# Antibody Fv design against an Mrr-like N-terminal domain protein

The target was a restriction system protein containing an Mrr-like N-terminal domain, from Hyphomicrobiales.

Target sequence, possibly a single domain of the protein: MPIASRATYCRWVQNALTALGPSTPKTVYDWIRKNEAVPAADLSGLTSDGENLFEKEVRFARWQLRQEGTIISPKRGIWVLK

Starting Fv: VH: QVQLQQSGAELVKPGASVKLSCKASGYTFTSRYMYWVKQRPGQGLEWIGEINLGSGKTNFNEKFKSKATLTVDKSSSTAYMQLSSLTSEDSAVYYCTRIWPTSYWGQGTLVTVSA VL: DIQMTQSPASLSVSVGETVTITCRASENIDFDLAWYQQKQGKSPQLLVYAASFLADGVPSRFSGSGSGTQYSLKINSLQSEDFGSYYCQHEWGPDSTFGGGTKLEIK

Predicted complex (target, then binder):
């Protein structure tokens, strides 16, 4: 479980896309790492499957924001604020 | 509390059109997507498309782009799907659904296309 | 379009067994995958979203896993209320596709 909430991850994704415009997942991850106060445990953590905890939670936040209509993917691998 | 109430069963002739409705109650009709899903008898699920309940923007499975038209009436909290140029392949149950933050599905509307 | 290949198409199992259903995407979908359950005569219900997160009210005997193009739904200690059909769905990009489904029957 990450220390930061899902709402916080959603805010971080929105902040990143506001600053960057259309972006790949990697670009969003890197921006959030650099510009947001991400807990150290989230950054270094692994899921039970051995996946990068922080990146998985960012992708989950993106999934939620897409369902809420806040972001879109006009091309595969590109995230855009609507 | 949240309910998606779909319109009743339709028996229609080939070549006609039908307009199905999905009325939401118990929540704010917001900028969330509503999906429409087709299921022919004994068959799996097919995603038809989606409509943003706030903006009216749509996305479609390419297979259904010329078959289905999605609209929304925010004042009545009702989403609509019109199916055109009906054939026997269109005979199915059609669902409306909103899956986030909690999954709600309509009860389904049976459309039967018969000469 | 991204094709979703679901296997097996059907399974006969006994109560108490552990089952795994798989879903393969024709290209990377980066965890953008959901699982649904449809009991006979009923509307489908969301089980898992974002590959591994259980929807509200879903028993902990269900779990989702996977990454890239390969995803699985696991049901530990199958209960009689778990039979029915299971579907995966991707939402990677502007469109979406369901898998062909897996019918889970009680032996």
């Amino acid at each position: 479980m990450p220390i930061a909430s899902r709402a916080t991850y959603c805010r971080w994704v929105q902040n990143a896309l506001t600053a960057l415009g259309p972006s790949t997942p990697k670009t969003v991850y890197d921006w959030i790492r650099k510009n947001e106060a991400v807990p150290a445990a989230d950054l270094s953590g692994l899921t039970s499957d051995g996946e990068n905890l922080f990146e998985k939670e960012v992708r989950f936040a993106r999934w939620q924001l897409r369902q809420e209509g806040t972001i879109i993917s006009p091309k595969r691998g590109i995230w855009v604020l609507k | 509390q949240v309910q998606l109430q779909q319109s009743g069963a339709e028996l229609v002739k080939p070549g006609a059109s039908v307009k199905l409705s999905c009325k939401a109650s118990g929540y704010t009709f917001t900028s969330r997507y509503m999906y429409w899903v087709k299921q022919r008898p004994g068959q799996g699920l097919e995603w038809i498309g989606e409509i943003n309940l706030g903006s009216g923007k749509t996305n479609f499975n390419e297979k259904f782009k010329s078959k289905a038209t999605l609209t929304v009436d925010k004042s009545s909290s009702t989403a609509y799907m019109q199916l055109s140029s009906l054939t026997s392949e269109d005979s199915a149950v059609y669902y409306c659904t909103r899956i986030w933050p909690t999954s709600y599905w309509g009860q389904g509307t049976l459309v039967t296309v018969s000469a | 379009d991204i094709q979703m290949t679901q296997s097996p198409a059907s399974l006969s199992v006994s109560v108490g067994e552990t089952v795994t259903i798989t879903c393969r995407a024709s290209e990377n979908i980066d965890f953008d995958l959901a699982w649904y359950q449809q009991k006979q005569g009923k509307s489908p219900q969301l089980l898992v979203y974002a590959a591994s997160f259980l929807a509200d009210g879903v028993p902990s005997r269900f779990s989702g896993s996977g990454s890239g193009t390969q995803y699985s739904l696991k049901i530990n200690s199958l209960q009689s209320e778990d039979f029915g059909s299971y579907y995966c769905q991707h939402e990677w990009g502007p469109d979406s596709t369901f898998g062909g489904g897996t019918k889970l029957e009680i032996k």

All structures and binding effects described here were inferred by computation, not observed in experiments. Numbering is sequential along each chain, with H: and L: marking the binder's heavy and light chains and unprefixed residues belonging to the target.

## Round 1: H:S55→T

With H:S55→T, the binder was predicted to hold the target less firmly than the baseline, which was the starting design. In CDR-H2, H:S55 had only grazed K82. The variant could not be placed reliably on the target, and so marginal a contact did not explain why an added methyl group was unfavorable.

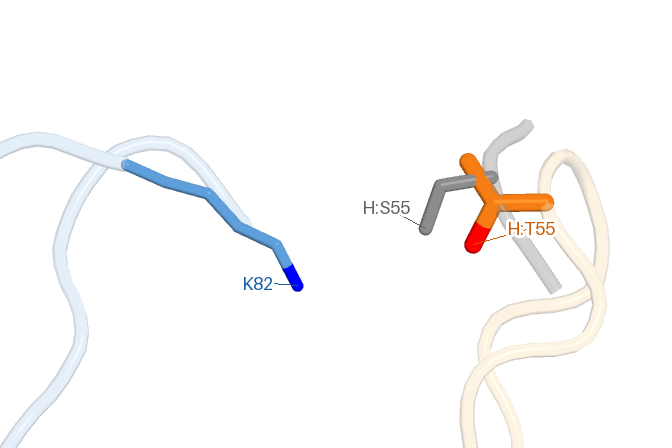
H:S55→T near K82, with the old side chain in gray, the new one in orange and target residues in blue. Dashes in these pictures mark polar contacts in a single prediction; the text counts only contacts that most of the models share.

## Round 2: L:S52→Q

The binder bearing L:S52→Q underperformed the baseline in the prediction. L:S52, in CDR-L2, had formed a hydrogen bond with K56, and the variant's binding mode was uncertain. Glutamine can also form hydrogen bonds, but its longer side chain may have overshot a partner that serine reached comfortably.

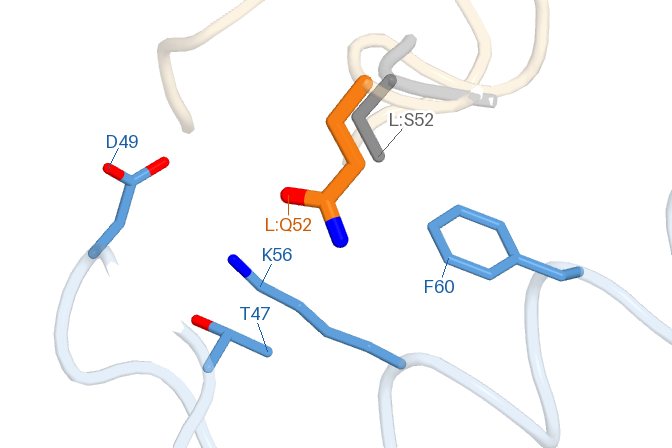
L:S52→Q shown with T47, D49, K56 and F60.

## Round 3: H:W100→A

Carrying H:W100→A, the modelled complex appeared less stable than the baseline. This CDR-H3 tryptophan had lain against W63, Q64, Q67 and E68 on a target helix and formed a hydrogen bond with E68. No dependable pose emerged for alanine, whose methyl group probably could not replace the broad indole surface.

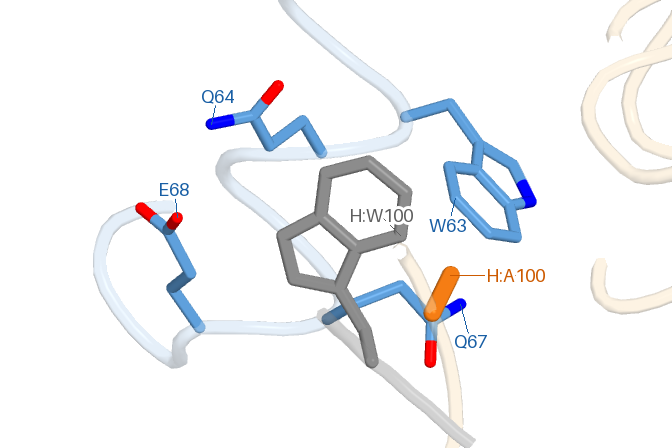
H:W100→A laid onto the earlier design's pose, with W63, Q64, Q67 and E68.

## Round 4: L:D95→E

With L:D95→E, the predicted complex seemed about as tightly bound as the baseline, which was kept. L:D95, in CDR-L3, had made only slight contact with R76 in a target loop. Glutamate preserved the negative charge on a longer side chain, but its placement was too uncertain to show whether it reached the arginine.

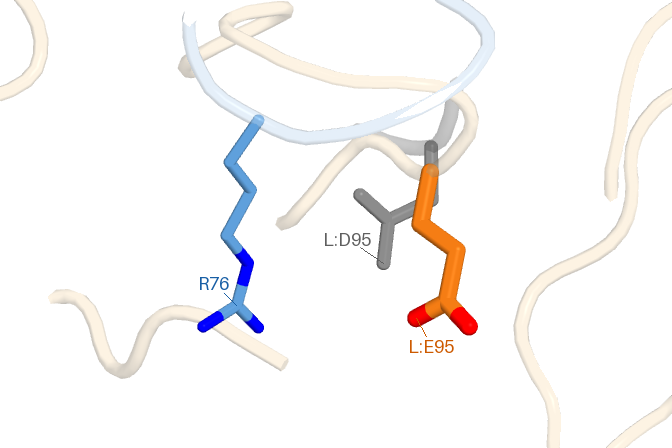
L:D95→E shown with R76.

## Round 5: L:F53→W

Introducing L:F53→W into the binder decreased its predicted affinity for the target. The CDR-L2 phenylalanine had rested against R6 and F60. Tryptophan kept the aromatic character but may have been too large for the site, although the variant gave no reliable structure in which to check this.

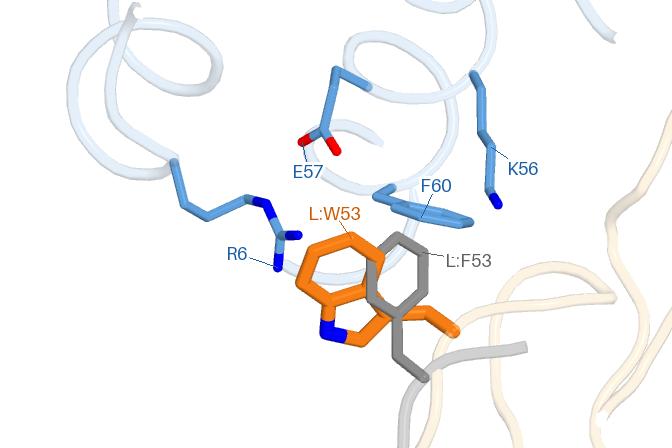
L:F53→W shown with R6, K56, E57 and F60.

## Round 6: L:F31→L

With L:F31→L, the binder was expected to hold the target less firmly. L:F31, in CDR-L1, had packed against the oppositely charged E51 and R59. The new pose was unresolved, but leucine plausibly gave up the ring's flat contact surface while offering no polar interaction in return.

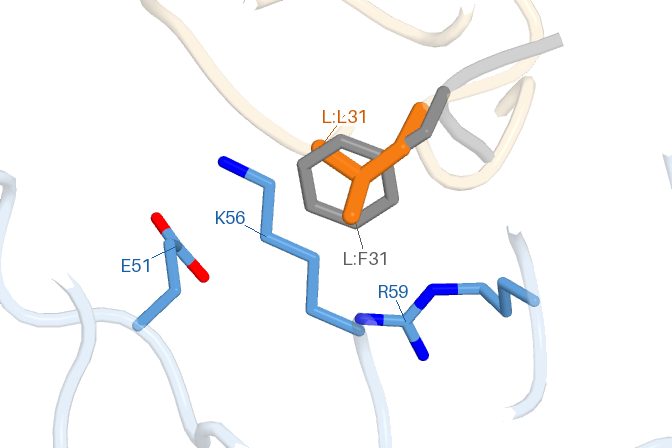
L:F31→L shown with E51, K56 and R59.

## Round 7: H:Y33→F

The binder bearing H:Y33→F was predicted to underperform the baseline. This CDR-H1 tyrosine had sat against G69, and the edit removed only its hydroxyl. The tyrosine had shown no hydrogen bond to the target and the variant was not placed with confidence, so the contacts left the result unexplained.

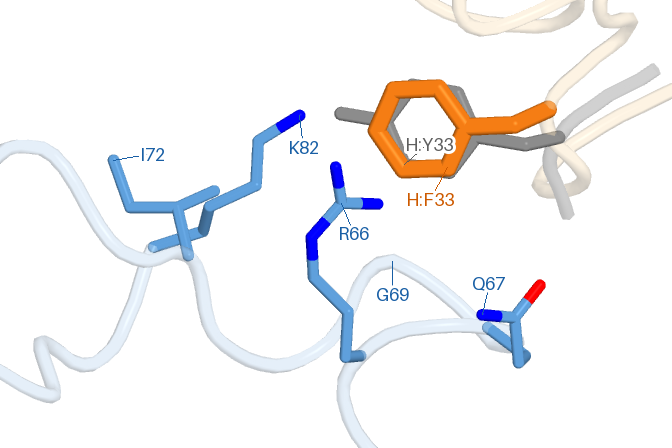
H:Y33→F shown with R66, Q67, G69, I72 and K82.

## Round 8: L:D95→K

Carrying L:D95→K, the computed complex appeared less stable than the baseline. The edit reversed the charge of a residue at the fringe of R76. Repulsion between lysine and arginine would fit both this result and the tolerance of glutamate in round 4, but no trustworthy pose was available to confirm it.

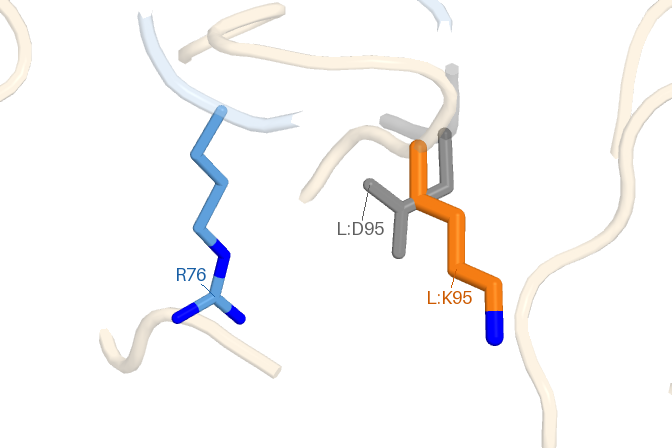
L:D95→K shown with R76.

## Round 9: H:W100→H

With H:W100→H, the modelled complex seemed more loosely bound, and its geometry was uncertain. Histidine retained an aromatic ring and a hydrogen-bond donor, but offered much less surface to W63, Q64, Q67 and E68. Together with round 3, this suggested that the site depended on the size of tryptophan.

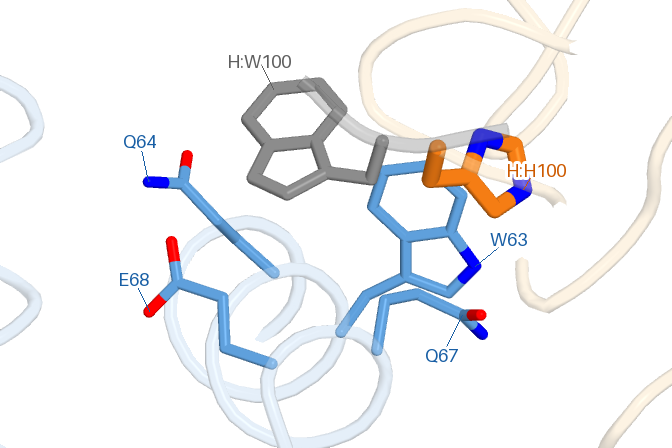
H:W100→H shown with W63, Q64, Q67 and E68.

## Round 10: L:D95→N

Introducing L:D95→N left the binder's predicted affinity essentially unchanged, and the edit was not retained. The neutral asparagine made no persistent contact with the target, where aspartate had brushed R76, and L:A50 lost its packing against F60. On this baseline, position L:95 apparently did not need a negative charge, although a positive one had been unfavorable.

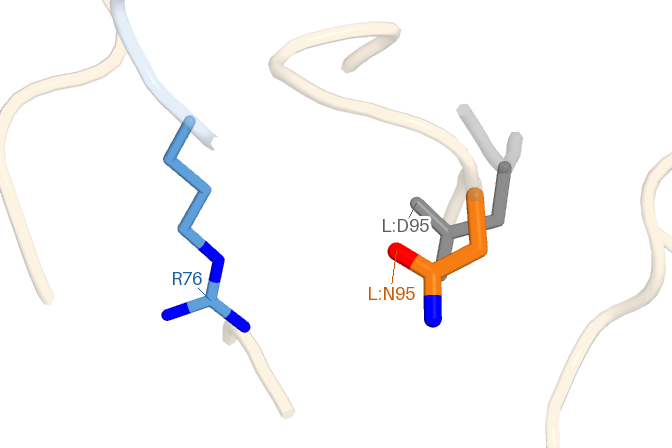
L:D95→N shown with R76.

## Round 11: L:F53→I

With L:F53→I, the binder was predicted to hold the target about as firmly as before, so the starting design remained the baseline. Whether isoleucine preserved the contacts with R6 and F60 could not be determined. Set beside round 5, the result suggested that the site accepted a hydrophobic side chain of moderate size and did not require a ring.

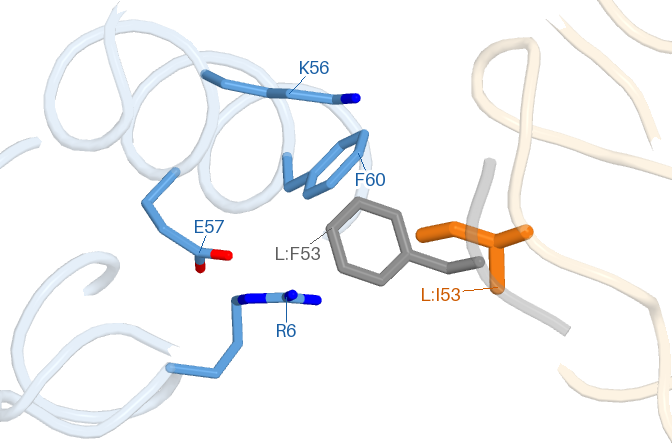
L:F53→I shown with R6, K56, E57 and F60.

## Round 12: H:P101→N

The binder bearing H:P101→N outperformed the baseline by a large predicted margin and replaced it. The CDR-H3 proline had made no lasting target contact, and asparagine only lightly touched F60 and W63. Elsewhere, H:R32 gained a backbone-to-backbone hydrogen bond with Q67. H:W100 lost its packing on W63 and its hydrogen bond to E68, and L:F31 lost its packing on E51.

The asparagine's own contacts seemed too slight to account for the gain. Proline restricts the backbone and lacks an amide hydrogen, so removing it may have let the loop and its neighbors settle differently against the helix.

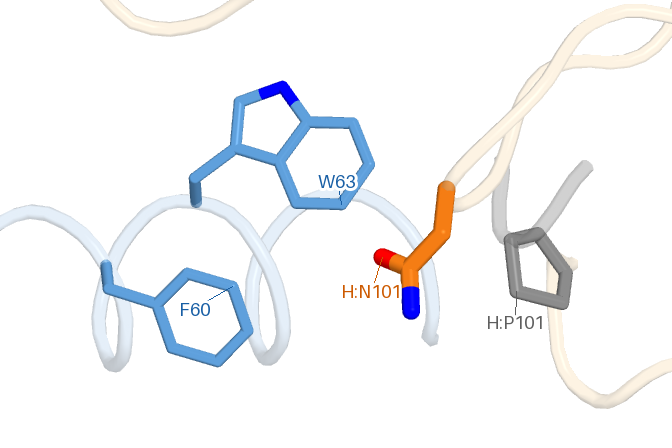
H:P101→N shown with F60 and W63, with the old binder laid onto the new pose.

## Round 13: H:R32→H

Carrying H:R32→H, the modelled complex appeared far less stable than the new baseline. In CDR-H1, H:R32 had packed against E68 and G69 while its backbone bonded to that of Q67. The variant had no well-defined pose. Histidine could in principle make the same backbone bond, so the loss more likely reflected arginine's reach or its positive charge beside E68.

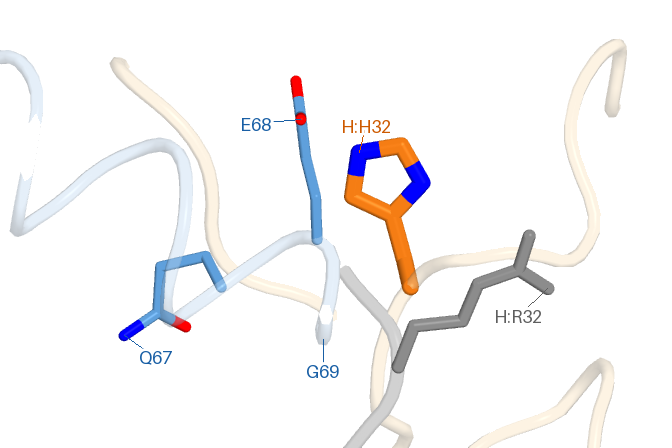
H:R32→H shown with Q67, E68 and G69.

## Round 14: H:S55→D

With H:S55→D, the predicted complex seemed more tightly bound, and the edit joined H:P101→N in the baseline. The serine had made no consistent target contact in the preceding design, whereas aspartate formed a salt bridge with K82. The negative charge probably supplied the gain, an interaction unavailable to the neutral threonine tried on the starting design.

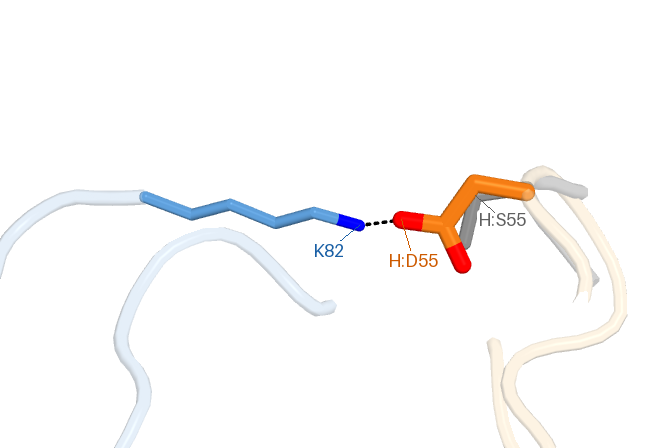
H:S55→D shown with K82.

## Round 15: H:T30→K

Introducing H:T30→K had no clear effect on predicted affinity, and the baseline stood. Threonine and lysine at this CDR-H1 position both merely skirted Q67 and E68. The lysine formed no salt bridge with E68, suggesting that a complementary charge added little unless it was positioned to pair.

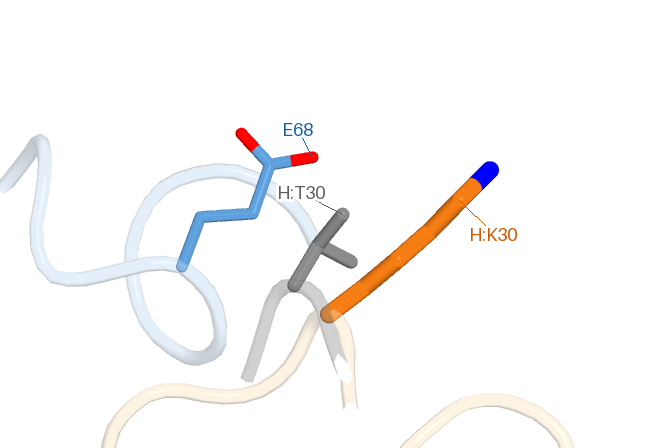
H:T30→K shown with E68.

## Round 16: L:Y49→H

With L:Y49→H, the binder was expected to hold the target about as firmly, and tyrosine was kept. At this framework position, both residues packed against F60 and W63. The smaller ring apparently covered the aromatic patch adequately, in contrast to histidine at H:100.

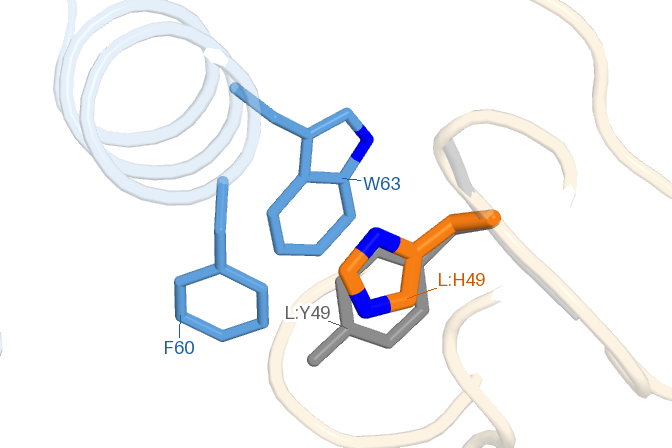
L:Y49→H shown with F60 and W63.

## Round 17: L:F31→K

The binder bearing L:F31→K was predicted to outperform the baseline, and the edit was carried forward. By this stage the phenylalanine packed only against R59. Lysine kept that packing and added a salt bridge with E51, although it also brought its positive charge close to R59. L:A50 gained packing and a backbone hydrogen bond with R59, and L:S52 gained a hydrogen bond with E51.

These interactions apparently outweighed any repulsion. Like the leucine of round 6, lysine offered an aliphatic surface, but it also carried a charge able to engage E51.

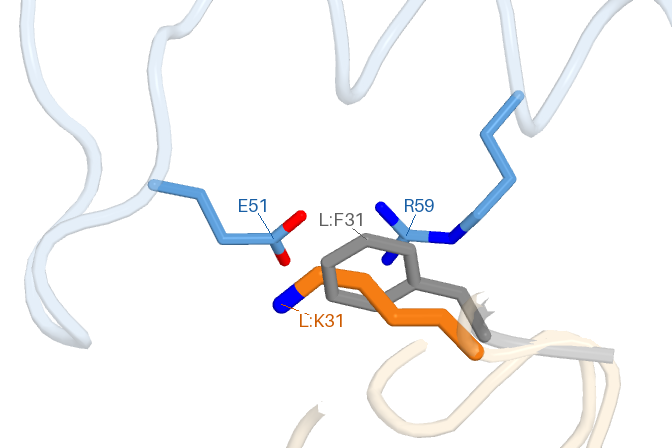
L:F31→K shown with E51 and R59.

## Round 18: L:D32→K

Carrying L:D32→K, the computed complex appeared much less stable than the baseline, which was kept. This CDR-L1 aspartate had formed a salt bridge with R62. The variant could not be positioned with any certainty, but charge reversal would be expected to turn that attraction into repulsion. Lysine therefore suited L:31 and not its immediate neighbor, probably because the two positions faced different charged partners.

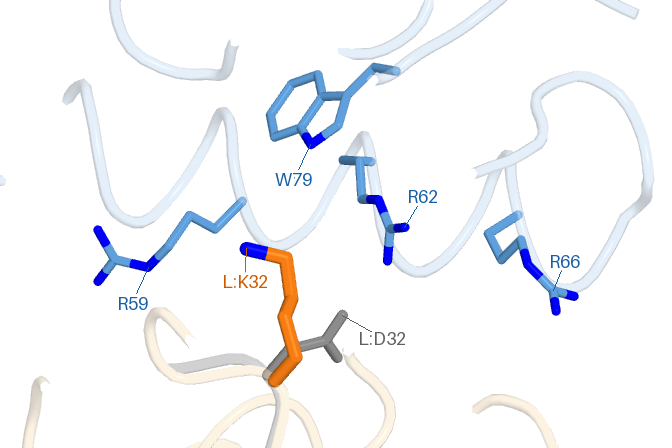
L:D32→K shown with R59, R62, R66 and W79.

## Best design and the interface the predictions favored

The best design carried H:S55→D/H:P101→N/L:F31→K. It was predicted to bind far better than the starting Fv, and its interface was modelled with confidence.

Final Fv: VH: QVQLQQSGAELVKPGASVKLSCKASGYTFTSRYMYWVKQRPGQGLEWIGEINLGDGKTNFNEKFKSKATLTVDKSSSTAYMQLSSLTSEDSAVYYCTRIWNTSYWGQGTLVTVSA VL: DIQMTQSPASLSVSVGETVTITCRASENIDKDLAWYQQKQGKSPQLLVYAASFLADGVPSRFSGSGSGTQYSLKINSLQSEDFGSYYCQHEWGPDSTFGGGTKLEIK

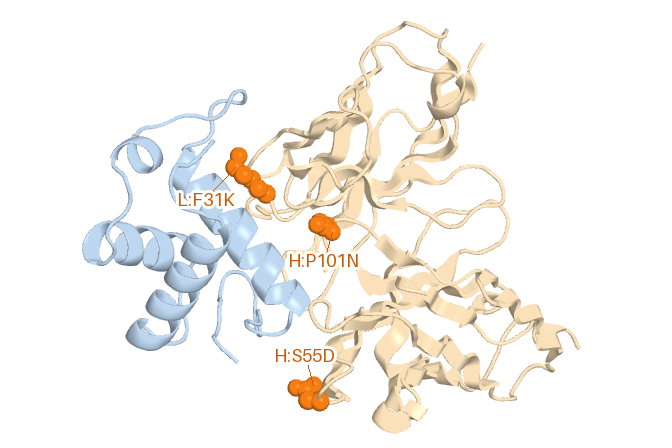
The final complex, with the target in pale blue, the binder in pale orange and the side chains that differ from the start as orange spheres.

The predictions favored a binder that covered the target helix from K56 to E68. At one end, they favored the large ring of H:W100 against Q64, Q67 and E68, and the long, basic H:R32 over E68 and G69. H:I99 packed on W63 and Q67, and H:Y35 formed a hydrogen bond with Q67, though neither was varied. Asparagine in place of proline at H:101 gave the largest predicted gain, probably through loop conformation.

Toward the other end, the F60 and W63 patch accepted tyrosine or histidine at L:49, while L:53, which lay against K56 and F60 in the final model, had tolerated phenylalanine or isoleucine. The small, polar L:S52 formed hydrogen bonds with E51, K56 and R59. CDR-L3 met the target loop from P74 to G77, with backbone hydrogen bonds from L:W92 and L:G93 to R76.

Charges were favored where they paired directly: aspartate at L:32 for R62, aspartate at H:55 for K82 and lysine at L:31 for E51. L:D95 also bridged to R76 in the final model, although glutamate and asparagine had been tolerated there earlier. The predictions disfavored lysine at L:32 or L:95, smaller side chains at H:100 or H:32, bulkier ones at L:52 or L:53, leucine at L:31, threonine at H:55 and removal of the H:Y33 hydroxyl.